# Tuning an antibody against an iron-sulfur cluster assembly protein

The target is an iron-sulfur cluster assembly accessory protein from a gammaproteobacterium, or possibly one domain of it. The site spans its N-terminus, several strands, and a short helix with its flanking loops.

Target sequence: MLTITADAAAFIRQSAEQGNAQGLSLRVAAQRKESGEIEYAIGFDEATDDDIEFKTADVKVIVSPVYADLLQNCVMDYAEITPGERRIIFMNPNDPAYVPPTNVSGDVPQK

Starting antibody variable domains: VH: EVQLVESGGGLVQPGGSLRLSCAASGYTLTNAIIHWVRQAPGKGLEWVARVDNSTLATSYNQKFKGRFTLSVDNSKNTAYLQMNSLRAEDTAVYYCARYGLYWWGQGTLVTVSS VL: DIQMTQSPSSLSASVGDRVTITCRSSQSLEKVPGIHLLHWYQQKPGKAPKLLIYTASNLLSGVPSRFSGSGSGTDFTLTISSLQPEDFATYFCSQDLNFPFTFGQGTKVEIK

Structure prediction before any mutation:
């Protein structure tokens, strides 16, 4: 399942207030490119009947069954990427572009 | 809405082979990551393996390495678990699952008995 | 492999009782600060498991609010605040921090 850190949730709630979207859910979308890398999109939206709806860190989140598997075991964080710059990031073991922290024992068997 | 149906279970002798199927409906397996989990009668759950259908990357529980093989046929919207060199202790209900074990099929029973 | 140990193995309770089930892992399940890859499933006879709680404390949509999860690191708890007839089932904890994914041995909740 996709999860959201407390820092990301706080940023999302603030963004919803500033954008007048407090009544909407956070849509997290993903698409696998031909390279195998995952491209992400986030926004505020109304749930449809087909959406997976869940609440994490007091944020209502929706994902589609079309791409939900791409987000399994993914953590969405709001983190400092370079000094003084914070942005939404996706720590996603299903994304070839993701470099896990040192000492991660993610035992991916052979290909 | 997401539906997974396992099939191909049955009675097989020790040392035999069996191929299980996990058929999807409603949504294609194109972006799916398919897990297999088994449960021996009256026992707990045991994770078997997974396949990422888009990259074809696989992960196996070492307990089954060399005996079980995953594959996918996108034209049939179906994932497969090939089981070889079966033993009595492989007797279980086998489930397929998606989205980190959120969606489960109903399971198919495999009985390995001499 | 991460070992998952549940306690108790079974319990008998009456409708309206508060039920507590514990799960201990052989190593920390914390992936990042505040997120523990520990999940709780309910299973009824002849049926597939159903996810109730993910990441220790997050209830799935449609799961009754009498279910709650807590804990951190290696020690986790599932609580049913007022047991209902439909809650008599077997409960499993699981981890998906590392391969192989592993489950607790289960806790059977029976009618008293």
């Amino acid at each position: 399942m996709l999860t959201i850190t407390a820092d990301a949730a706080a940023f999302i709630r603030q963004s919803a207030e500033q954008g007048n979207a407090q009544g909407l859910s956070l849509r997290v979308a993903a698409q696998r490119k031909e390279s195998g890398e995952i491209e992400y999109a986030i926004g505020f939206d109304e749930a449809t009947d087909d959406d997976i709806e869940f609440k994490t860190a007091d944020v209502k989140v929706i994902v589609s069954p079309v791409y939900a598997d791409l987000l399994q075991n993914c953590v969405m964080d709001y983190a400092e990427i370079t000094p003084g710059e914070r942005r939404i990031i996706f720590m996603n073991p299903n994304d070839p572009a993701y470099v896990p922290p040192t000492n991660v024992s993610g035992d991916v068997p052979q290909k | 809405e997401v539906q997974l149906v396992e099939s191909g279970g049955g009675l097989v002798q020790p040392g035999g082979s069996l191929r299980l199927s996990c058929a999807a409906s409603g949504y294609t397996l194109t972006n799916a990551i398919i897990h297999w989990v088994r449960q021996a009668p009256g026992k707990g759950l045991e994770w078997v393996a997974r396949v990422d259908n888009s990259t074809l990357a696989t992960s196996y529980n070492q307990k089954f390495k060399g005996r079980f093989t995953l594959s996918v046929d996108n034209s049939k919207n179906t994932a497969y678990l090939q089981m070889n060199s079966l033993r009595a202790e492989d007797t279980a209900v086998y489930y397929c699952a998606r989205y980190g074990l959120y969606w489960w099929g109903q399971g198919t029973l495999v009985t390995v008995s001499s | 492999d991460i070992q998952m140990t549940q306690s108790p193995s079974s319990l008998s309770a009456s409708v309206g009782d508060r039920v507590t089930i514990t799960c201990r892992s052989s190593q920390s399940l914390e992936k990042v600060p505040g997120i523990h890859l520990l999940h709780w499933y309910q299973q009824k006879p002849g049926k597939a498991p159903k996810l109730l709680i993910y990441t220790a404390s997050n209830l799935l949509s449609g799961v009754p609010s009498r279910f709650s999860g807590s804990g951190s690191g290696t020690d986790f708890t599932l609580t049913i605040s007022s047991l209902q007839p439909e809650d008599f089932a077997t409960y499993f904890c699981s981890q998906d921090l590392n391969f192989p994914f592993t489950f607790g041995q289960g806790t059977k909740v029976e009618i008293k």

Numbering is sequential along each chain, rather than by an antibody convention. All structures here are computer models, and their effects on binding are predicted, not measured.

## Round 1: heavy-chain serine 54 and leucine 56 to glycine; light-chain lysine 31 to proline

Q: Heavy-chain Ser54 hydrogen-bonds to target Arg32, while Leu56 has no steady contact. Light-chain Lys31 bonds to target Asn73's backbone and packs against Val75. Do these mutations enhance predicted binding?

A: Yes, and the variant becomes the running best. Heavy-chain Gly54 only grazes target Arg32, and the other new residues make no steady contact. The contacts do not explain the gain, though glycine and proline may favor better loop shapes.

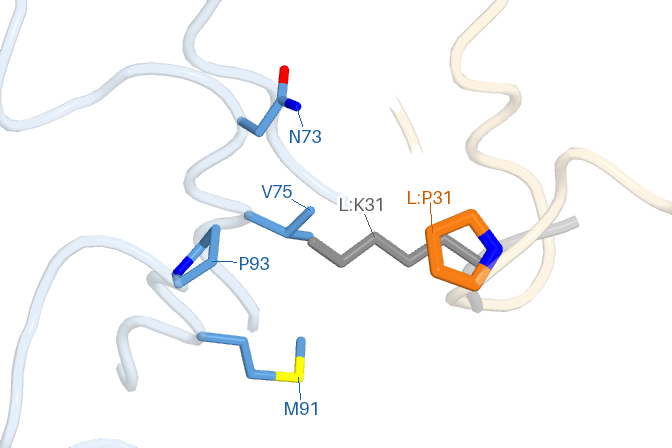
Light-chain lysine 31 to proline near target Asn73 and Val75, with the old side chain gray, the new orange and the target blue. Dashes in these pictures mark polar contacts in a single prediction; some don't hold up in repeat predictions, and the text doesn't count them.

## Round 2: heavy-chain tyrosine 102 to arginine

Q: Heavy-chain Tyr102 rests against target Met1 and Ile52. Does arginine sacrifice predicted binding strength?

A: Yes, severely. The model finds no reliable pose, perhaps because a long, charged side chain suits these hydrophobic neighbors poorly.

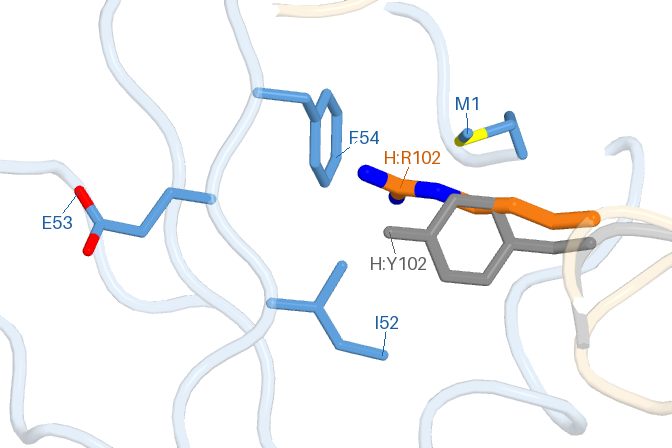
Heavy-chain tyrosine 102 to arginine near target Met1 and Ile52.

## Round 3: heavy-chain glycine 100 to serine; light-chain serine 61 to arginine

Q: Heavy-chain Gly100 bonds through its backbone to target Gln72, and light-chain Ser61 brushes target Glu53. Would the mutated complex be more or less stable?

A: Less stable, as modelled. Yet heavy-chain Ser100 adds hydrogen bonds to target Met1 and Asn73, and light-chain Arg61 forms a salt bridge with target Glu53. These may not repay the cost of stripping water from polar groups.

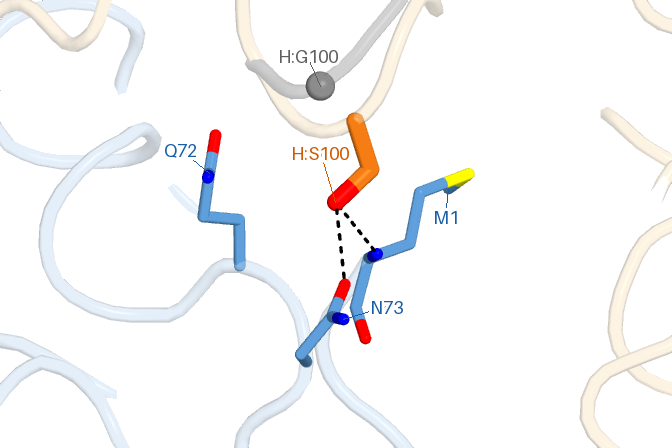
Heavy-chain glycine 100 to serine near target Met1, Gln72 and Asn73.

## Round 4: heavy-chain asparagine 31 to aspartate, glycine 54 to alanine, alanine 57 to threonine

Q: Heavy-chain Asn31 bonds to target Val66's backbone and contacts Leu70. Heavy-chain Gly54 grazes target Arg32; Ala57 has no steady partner. Is this an upgrade or a downgrade?

A: A large predicted downgrade. Heavy-chain Ala54 packs against target Arg32 and Thr57 stays unengaged, while Asp31 loses the hydrogen bond. Aspartate's charge near target Asp69 may hurt, though no mutation is isolated.

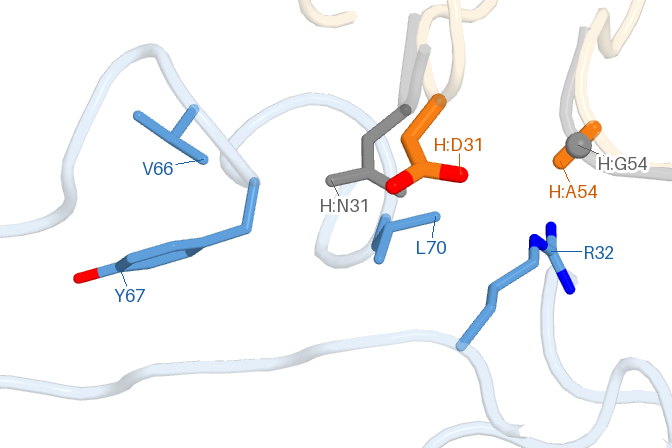
Heavy-chain asparagine 31 to aspartate and glycine 54 to alanine near target Arg32, Val66 and Leu70.

## Round 5: heavy-chain isoleucine 33 to tyrosine, threonine 55 to glutamate, tyrosine 99 to histidine

Q: Heavy-chain Ile33 contacts target Asp69 and Asn94, and heavy-chain Thr55 meets target Arg32. Heavy-chain Tyr99 nestles among target Met1, Ile52, Ala68 and Gln72, bonding to Leu2 and Asp69. Is predicted binding enhanced?

A: No, greatly diminished. Heavy-chain Tyr33 and Glu55 both bond to target Arg32, but His99 loses target Leu2, Ile52 and Gln72, and the pose moves. The smaller ring may fill this space poorly.

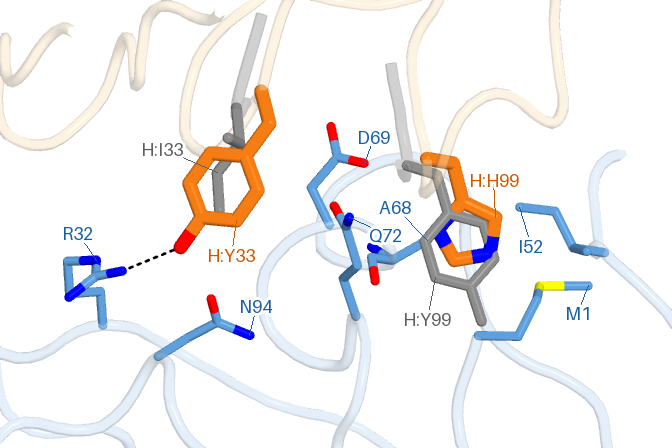
Heavy-chain tyrosine 99 to histidine and isoleucine 33 to tyrosine near target Arg32, Ile52 and Asp69.

## Round 6: heavy-chain asparagine 31 to valine; light-chain isoleucine 35 to tryptophan

Q: Heavy-chain Asn31 engages target Val66 and Leu70; light-chain Ile35 lies against target Thr3 and Val75. Does this pair sacrifice binding strength?

A: Yes, the predicted loss is large, with no dependable pose. Valine's side chain cannot hydrogen-bond, and tryptophan may be too bulky; either could be responsible.

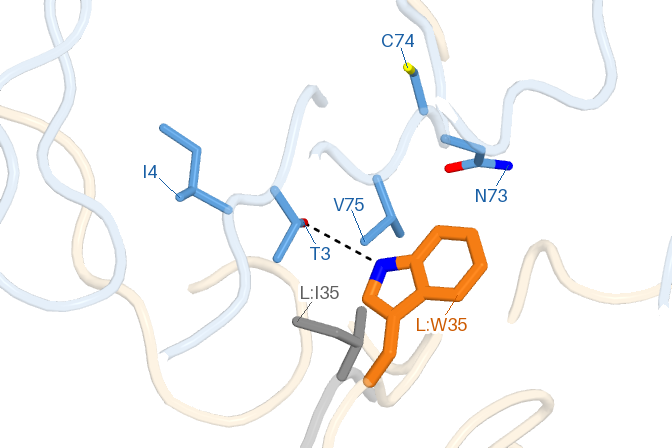
Light-chain isoleucine 35 to tryptophan near target Thr3 and Val75.

## Round 7: heavy-chain asparagine 53 to leucine

Q: Heavy-chain Asn53 has no steady target contact. Would leucine make the complex more or less stable?

A: Much less stable, the model predicts. Leucine is equally unengaged, and heavy-chain Trp103 loses target Ala68. The contacts hardly account for so large a drop; asparagine may support its loop's shape.

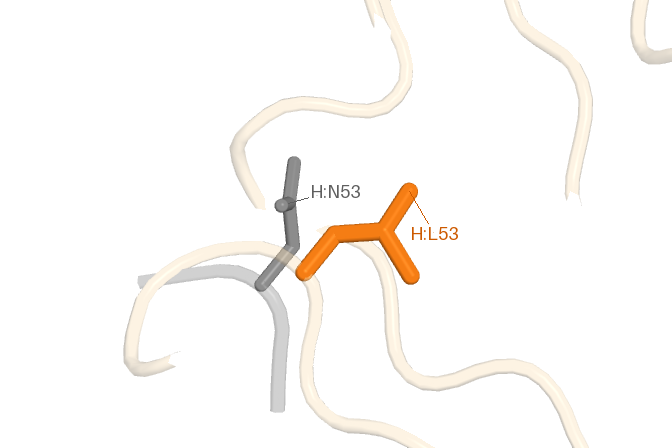
Heavy-chain asparagine 53 to leucine, with no target residue close enough to draw.

## Round 8: heavy-chain isoleucine 33 to asparagine, arginine 98 to tyrosine; light-chain threonine 55 to valine

Q: Heavy-chain Ile33 contacts target Asp69 and Asn94. Heavy-chain Arg98 forms a salt bridge with Asp69 and bonds to target Pro65's backbone. Light-chain Thr55 touches target Thr3. Upgrade or downgrade?

A: A steep predicted downgrade, with no trustworthy pose. Removing the charge that pairs with target Asp69 is one plausible cause.

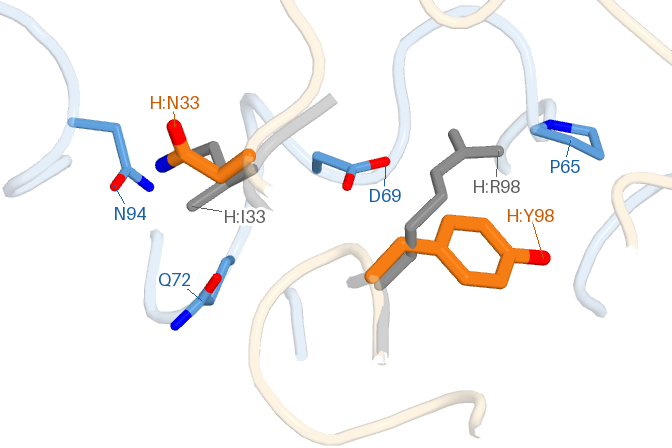
Heavy-chain isoleucine 33 to asparagine and arginine 98 to tyrosine, overlaid on the earlier pose near target Pro65 and Asp69.

## Round 9: heavy-chain tyrosine 27 to arginine, threonine 55 to glutamine; light-chain aspartate 96 to histidine

Q: Heavy-chain Tyr27 bonds to target Asp50 and covers Pro65 and Val66. Heavy-chain Thr55 meets target Arg32, and light-chain Asp96 hydrogen-bonds to target Asn73. Is predicted binding enhanced?

A: No, sharply diminished, and the pose is uncertain. Separate parts of the interface change together, so the cause is unresolved.

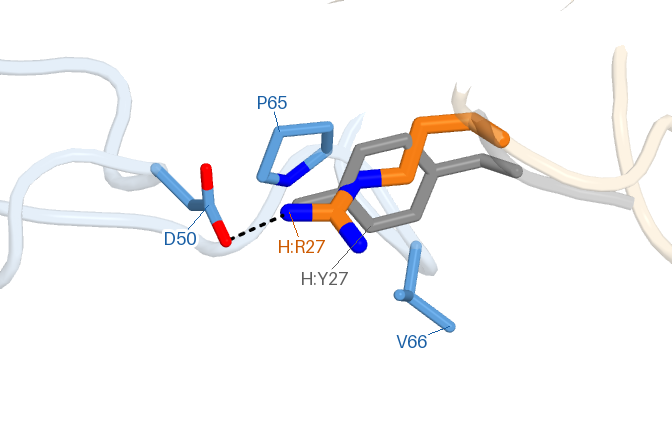
Heavy-chain tyrosine 27 to arginine near target Asp50, Pro65 and Val66.

## Round 10: heavy-chain tyrosine 27 to arginine; light-chain asparagine 58 to glutamine

Q: Heavy-chain Tyr27 spans target Asp50, Pro65 and Val66, while light-chain Asn58 leans on target Thr56. Is predicted strength sacrificed?

A: Yes, though less than in round 9. Heavy-chain Arg27 forms a salt bridge with target Asp50 and keeps Pro65 but loses Val66. Light-chain Gln58 merely skims target Lys55. Ring packing may matter more here than charge pairing.

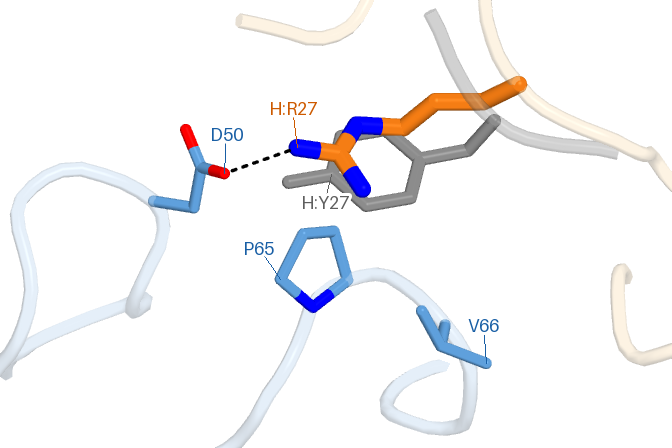
Heavy-chain tyrosine 27 to arginine beside target Asp50, Pro65 and Val66.

## Round 11: heavy-chain arginine 98 to tryptophan

Q: Heavy-chain Arg98 links target Asp69 and Pro65. Would tryptophan leave the complex more or less stable?

A: Far less stable in the prediction, with no convincing pose. This lone mutation shows that the position matters, probably because arginine supplies both a positive charge and hydrogen-bond donors with the right reach.

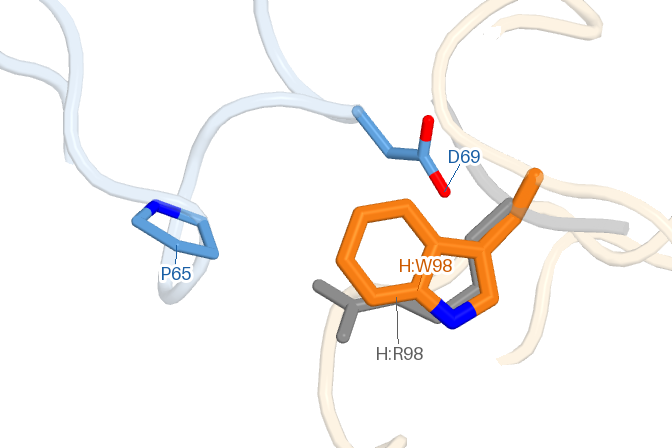
Heavy-chain arginine 98 to tryptophan near target Pro65 and Asp69.

## Round 12: light-chain leucine 29 to valine, asparagine 58 to aspartate

Q: Light-chain Leu29 has no steady contact, and Asn58 leans on target Thr56. Is this variant an upgrade or a downgrade?

A: A predicted upgrade, and the new running best. Light-chain Val29 stays unengaged, while Asp58 only skims target Lys55 and Thr56. Attraction to the lysine may help, but no salt bridge appears, and neither mutation is tested alone.

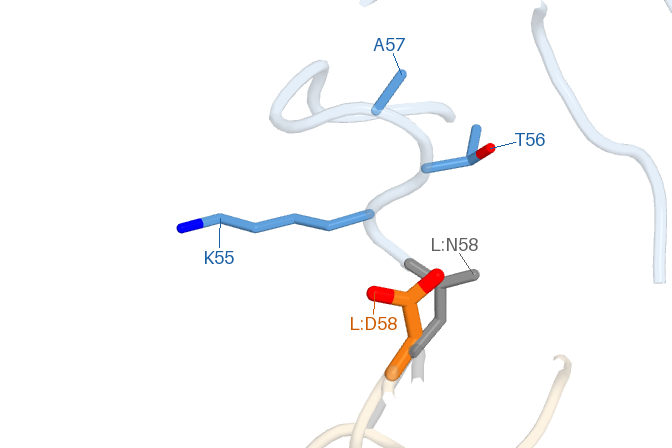
Light-chain asparagine 58 to aspartate near target Lys55 and Thr56.

## Round 13: heavy-chain isoleucine 33 to alanine, aspartate 52 to asparagine

Q: Heavy-chain Ile33 packs against target Asp69 and Asn94; heavy-chain Asp52 forms a salt bridge with target Arg32. Is predicted binding enhanced?

A: No, it falls steeply, and no reliable pose emerges. Lost bulk, lost charge or both could explain it.

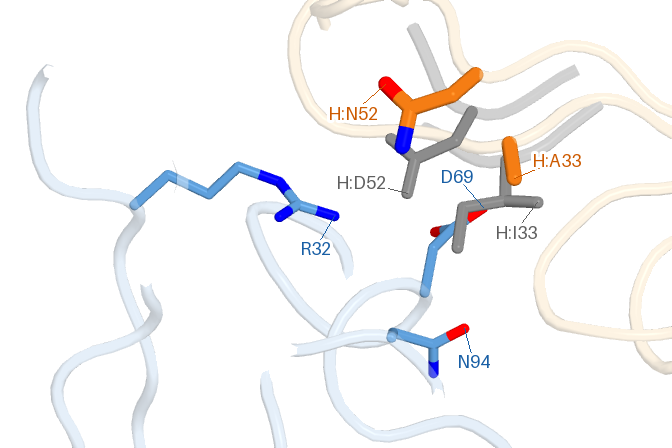
Heavy-chain isoleucine 33 to alanine and aspartate 52 to asparagine, overlaid on the earlier pose near target Arg32, Asp69 and Asn94.

## Round 14: heavy-chain isoleucine 33 to asparagine, arginine 98 to serine; light-chain tyrosine 54 to glycine

Q: Heavy-chain Ile33 and Arg98 both hold target Asp69. Light-chain Tyr54 packs against target Met1 and Phe54 and bonds to Lys55's backbone. Is predicted strength sacrificed?

A: Yes, heavily, and the pose shifts. Heavy-chain Asn33 and Ser98 still hydrogen-bond to target Asp69, but their packing and the salt bridge are gone. Light-chain Gly54 scarcely reaches target Met1. The smaller residues probably leave gaps.

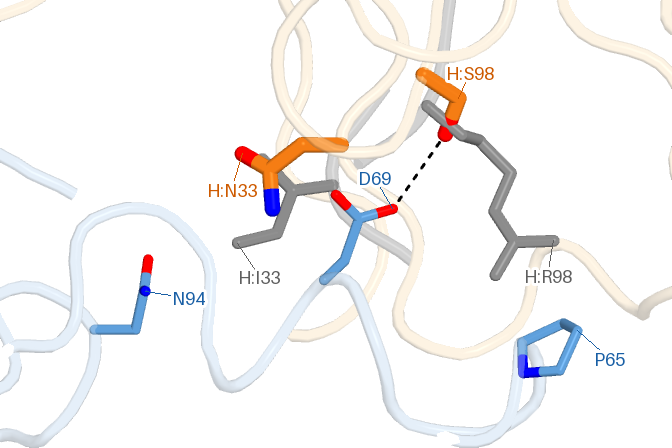
Heavy-chain isoleucine 33 to asparagine and arginine 98 to serine near target Pro65, Asp69 and Asn94.

## Round 15: light-chain phenylalanine 99 to leucine

Q: Light-chain Phe99 makes no steady target contact. Would leucine give a more or less stable complex?

A: Less stable, as computed. Leucine is also unengaged. The heavy chain gains some packing, while light-chain Val32 and Leu37 lose target Met91 and Asn73, respectively. The ring may brace neighboring loops.

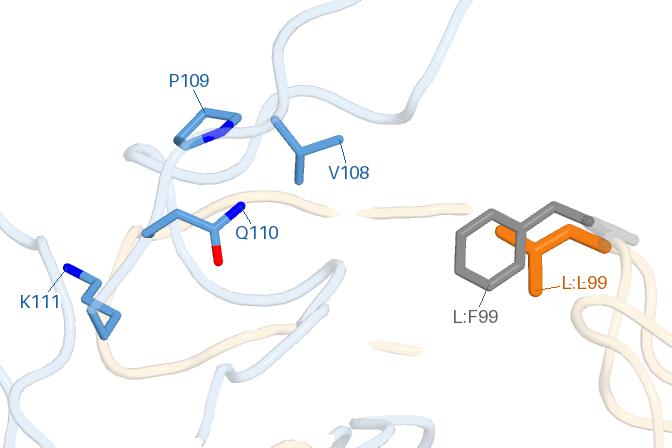
Light-chain phenylalanine 99 to leucine near target Val108 through Lys111.

## Round 16: heavy-chain tryptophan 103 to valine

Q: Heavy-chain Trp103 lies against target Ile52 and Pro65. Is valine an upgrade or a downgrade?

A: A major predicted downgrade. Valine makes no steady contact, and although heavy-chain Tyr99 picks up target Pro65, heavy-chain Asn31 loses its partners. This hydrophobic patch seems to need a broad side chain.

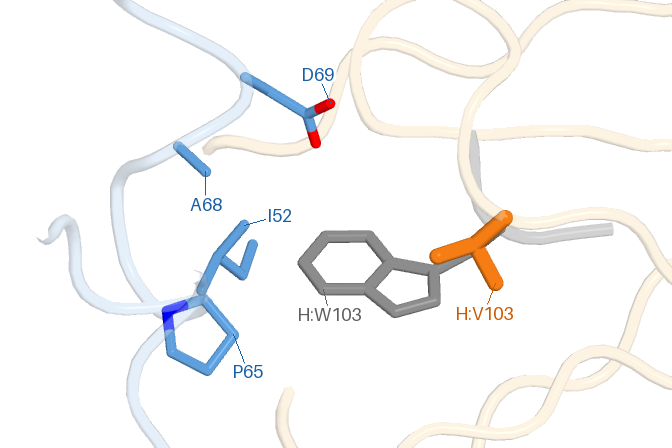
Heavy-chain tryptophan 103 to valine near target Ile52, Pro65 and Ala68.

## Round 17: heavy-chain tyrosine 102 to valine

Q: Heavy-chain Tyr102 now packs against target Ile52 alone. Does valine enhance predicted binding?

A: Yes, and this becomes the running best. Valine has no steady target contact, and heavy-chain Tyr27 loses target Asp50, so the contacts do not explain the gain. Together with round 2, this suggests the ring is dispensable but a long, positive side chain is unwelcome.

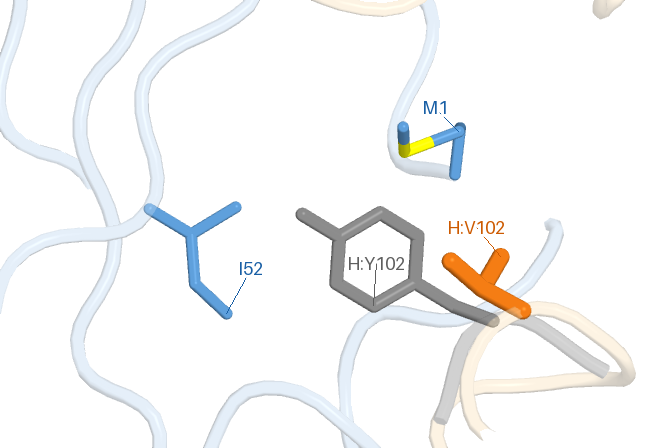
Heavy-chain tyrosine 102 to valine near target Met1 and Ile52.

## Round 18: heavy-chain isoleucine 33 to leucine; light-chain tyrosine 54 to arginine, serine 61 to histidine

Q: Heavy-chain Ile33 contacts target Asp69 and Asn94. Light-chain Tyr54 engages target Met1, Phe54 and Lys55, and light-chain Ser61 brushes target Glu53. Is predicted strength sacrificed?

A: Yes, greatly. Heavy-chain Leu33 trades target Asn94 for Gln72. Light-chain Arg54 bonds to target Leu2 and Thr3 instead of Lys55, and light-chain His61 meets target Glu53. The pose moves, costing heavy-chain Asn31 and Arg98 their bonds to the target backbone, which probably outweighs the gains.

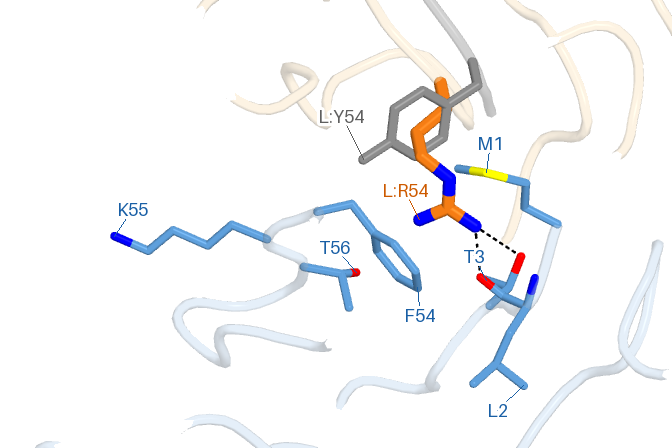
Light-chain tyrosine 54 to arginine near target Met1, Thr3, Phe54 and Lys55.

## The final design

The overall best carries the mutations from rounds 1, 12 and 17. Its modelled pose is confident, and its predicted binding is far better than the starting antibody's.

Final sequences: VH: EVQLVESGGGLVQPGGSLRLSCAASGYTLTNAIIHWVRQAPGKGLEWVARVDNGTGATSYNQKFKGRFTLSVDNSKNTAYLQMNSLRAEDTAVYYCARYGLVWWGQGTLVTVSS VL: DIQMTQSPSSLSASVGDRVTITCRSSQSVEPVPGIHLLHWYQQKPGKAPKLLIYTASDLLSGVPSRFSGSGSGTDFTLTISSLQPEDFATYFCSQDLNFPFTFGQGTKVEIK

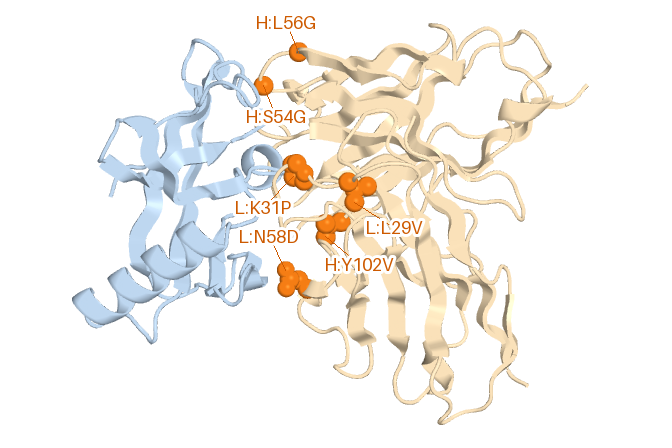
The final complex, with the target pale blue, the antibody pale orange and the changed side chains as orange spheres.

## What this target wants

The predictions favor a positive heavy-chain Arg98 against target Asp69 and a broad Trp103 over target Ile52 and Pro65, both supported by single mutations.

Combined mutations suggest, less firmly, keeping aromatic rings at heavy-chain Tyr27, Tyr99 and light-chain Tyr54, and branched hydrophobes at heavy-chain Ile33 and light-chain Ile35. They also favor heavy-chain Asn31 as a donor to target Val66, acidic heavy-chain Asp52 opposite target Arg32, and light-chain Asp96 bonding to target Asn73.

Predicted gains come from the margins, mostly through smaller side chains such as heavy-chain Val102. The models discourage arginine there, shrinking the central residues, and trading packing for extra polar bonds. Even residues without steady contact, such as heavy-chain Asn53 and light-chain Phe99, can be costly to replace.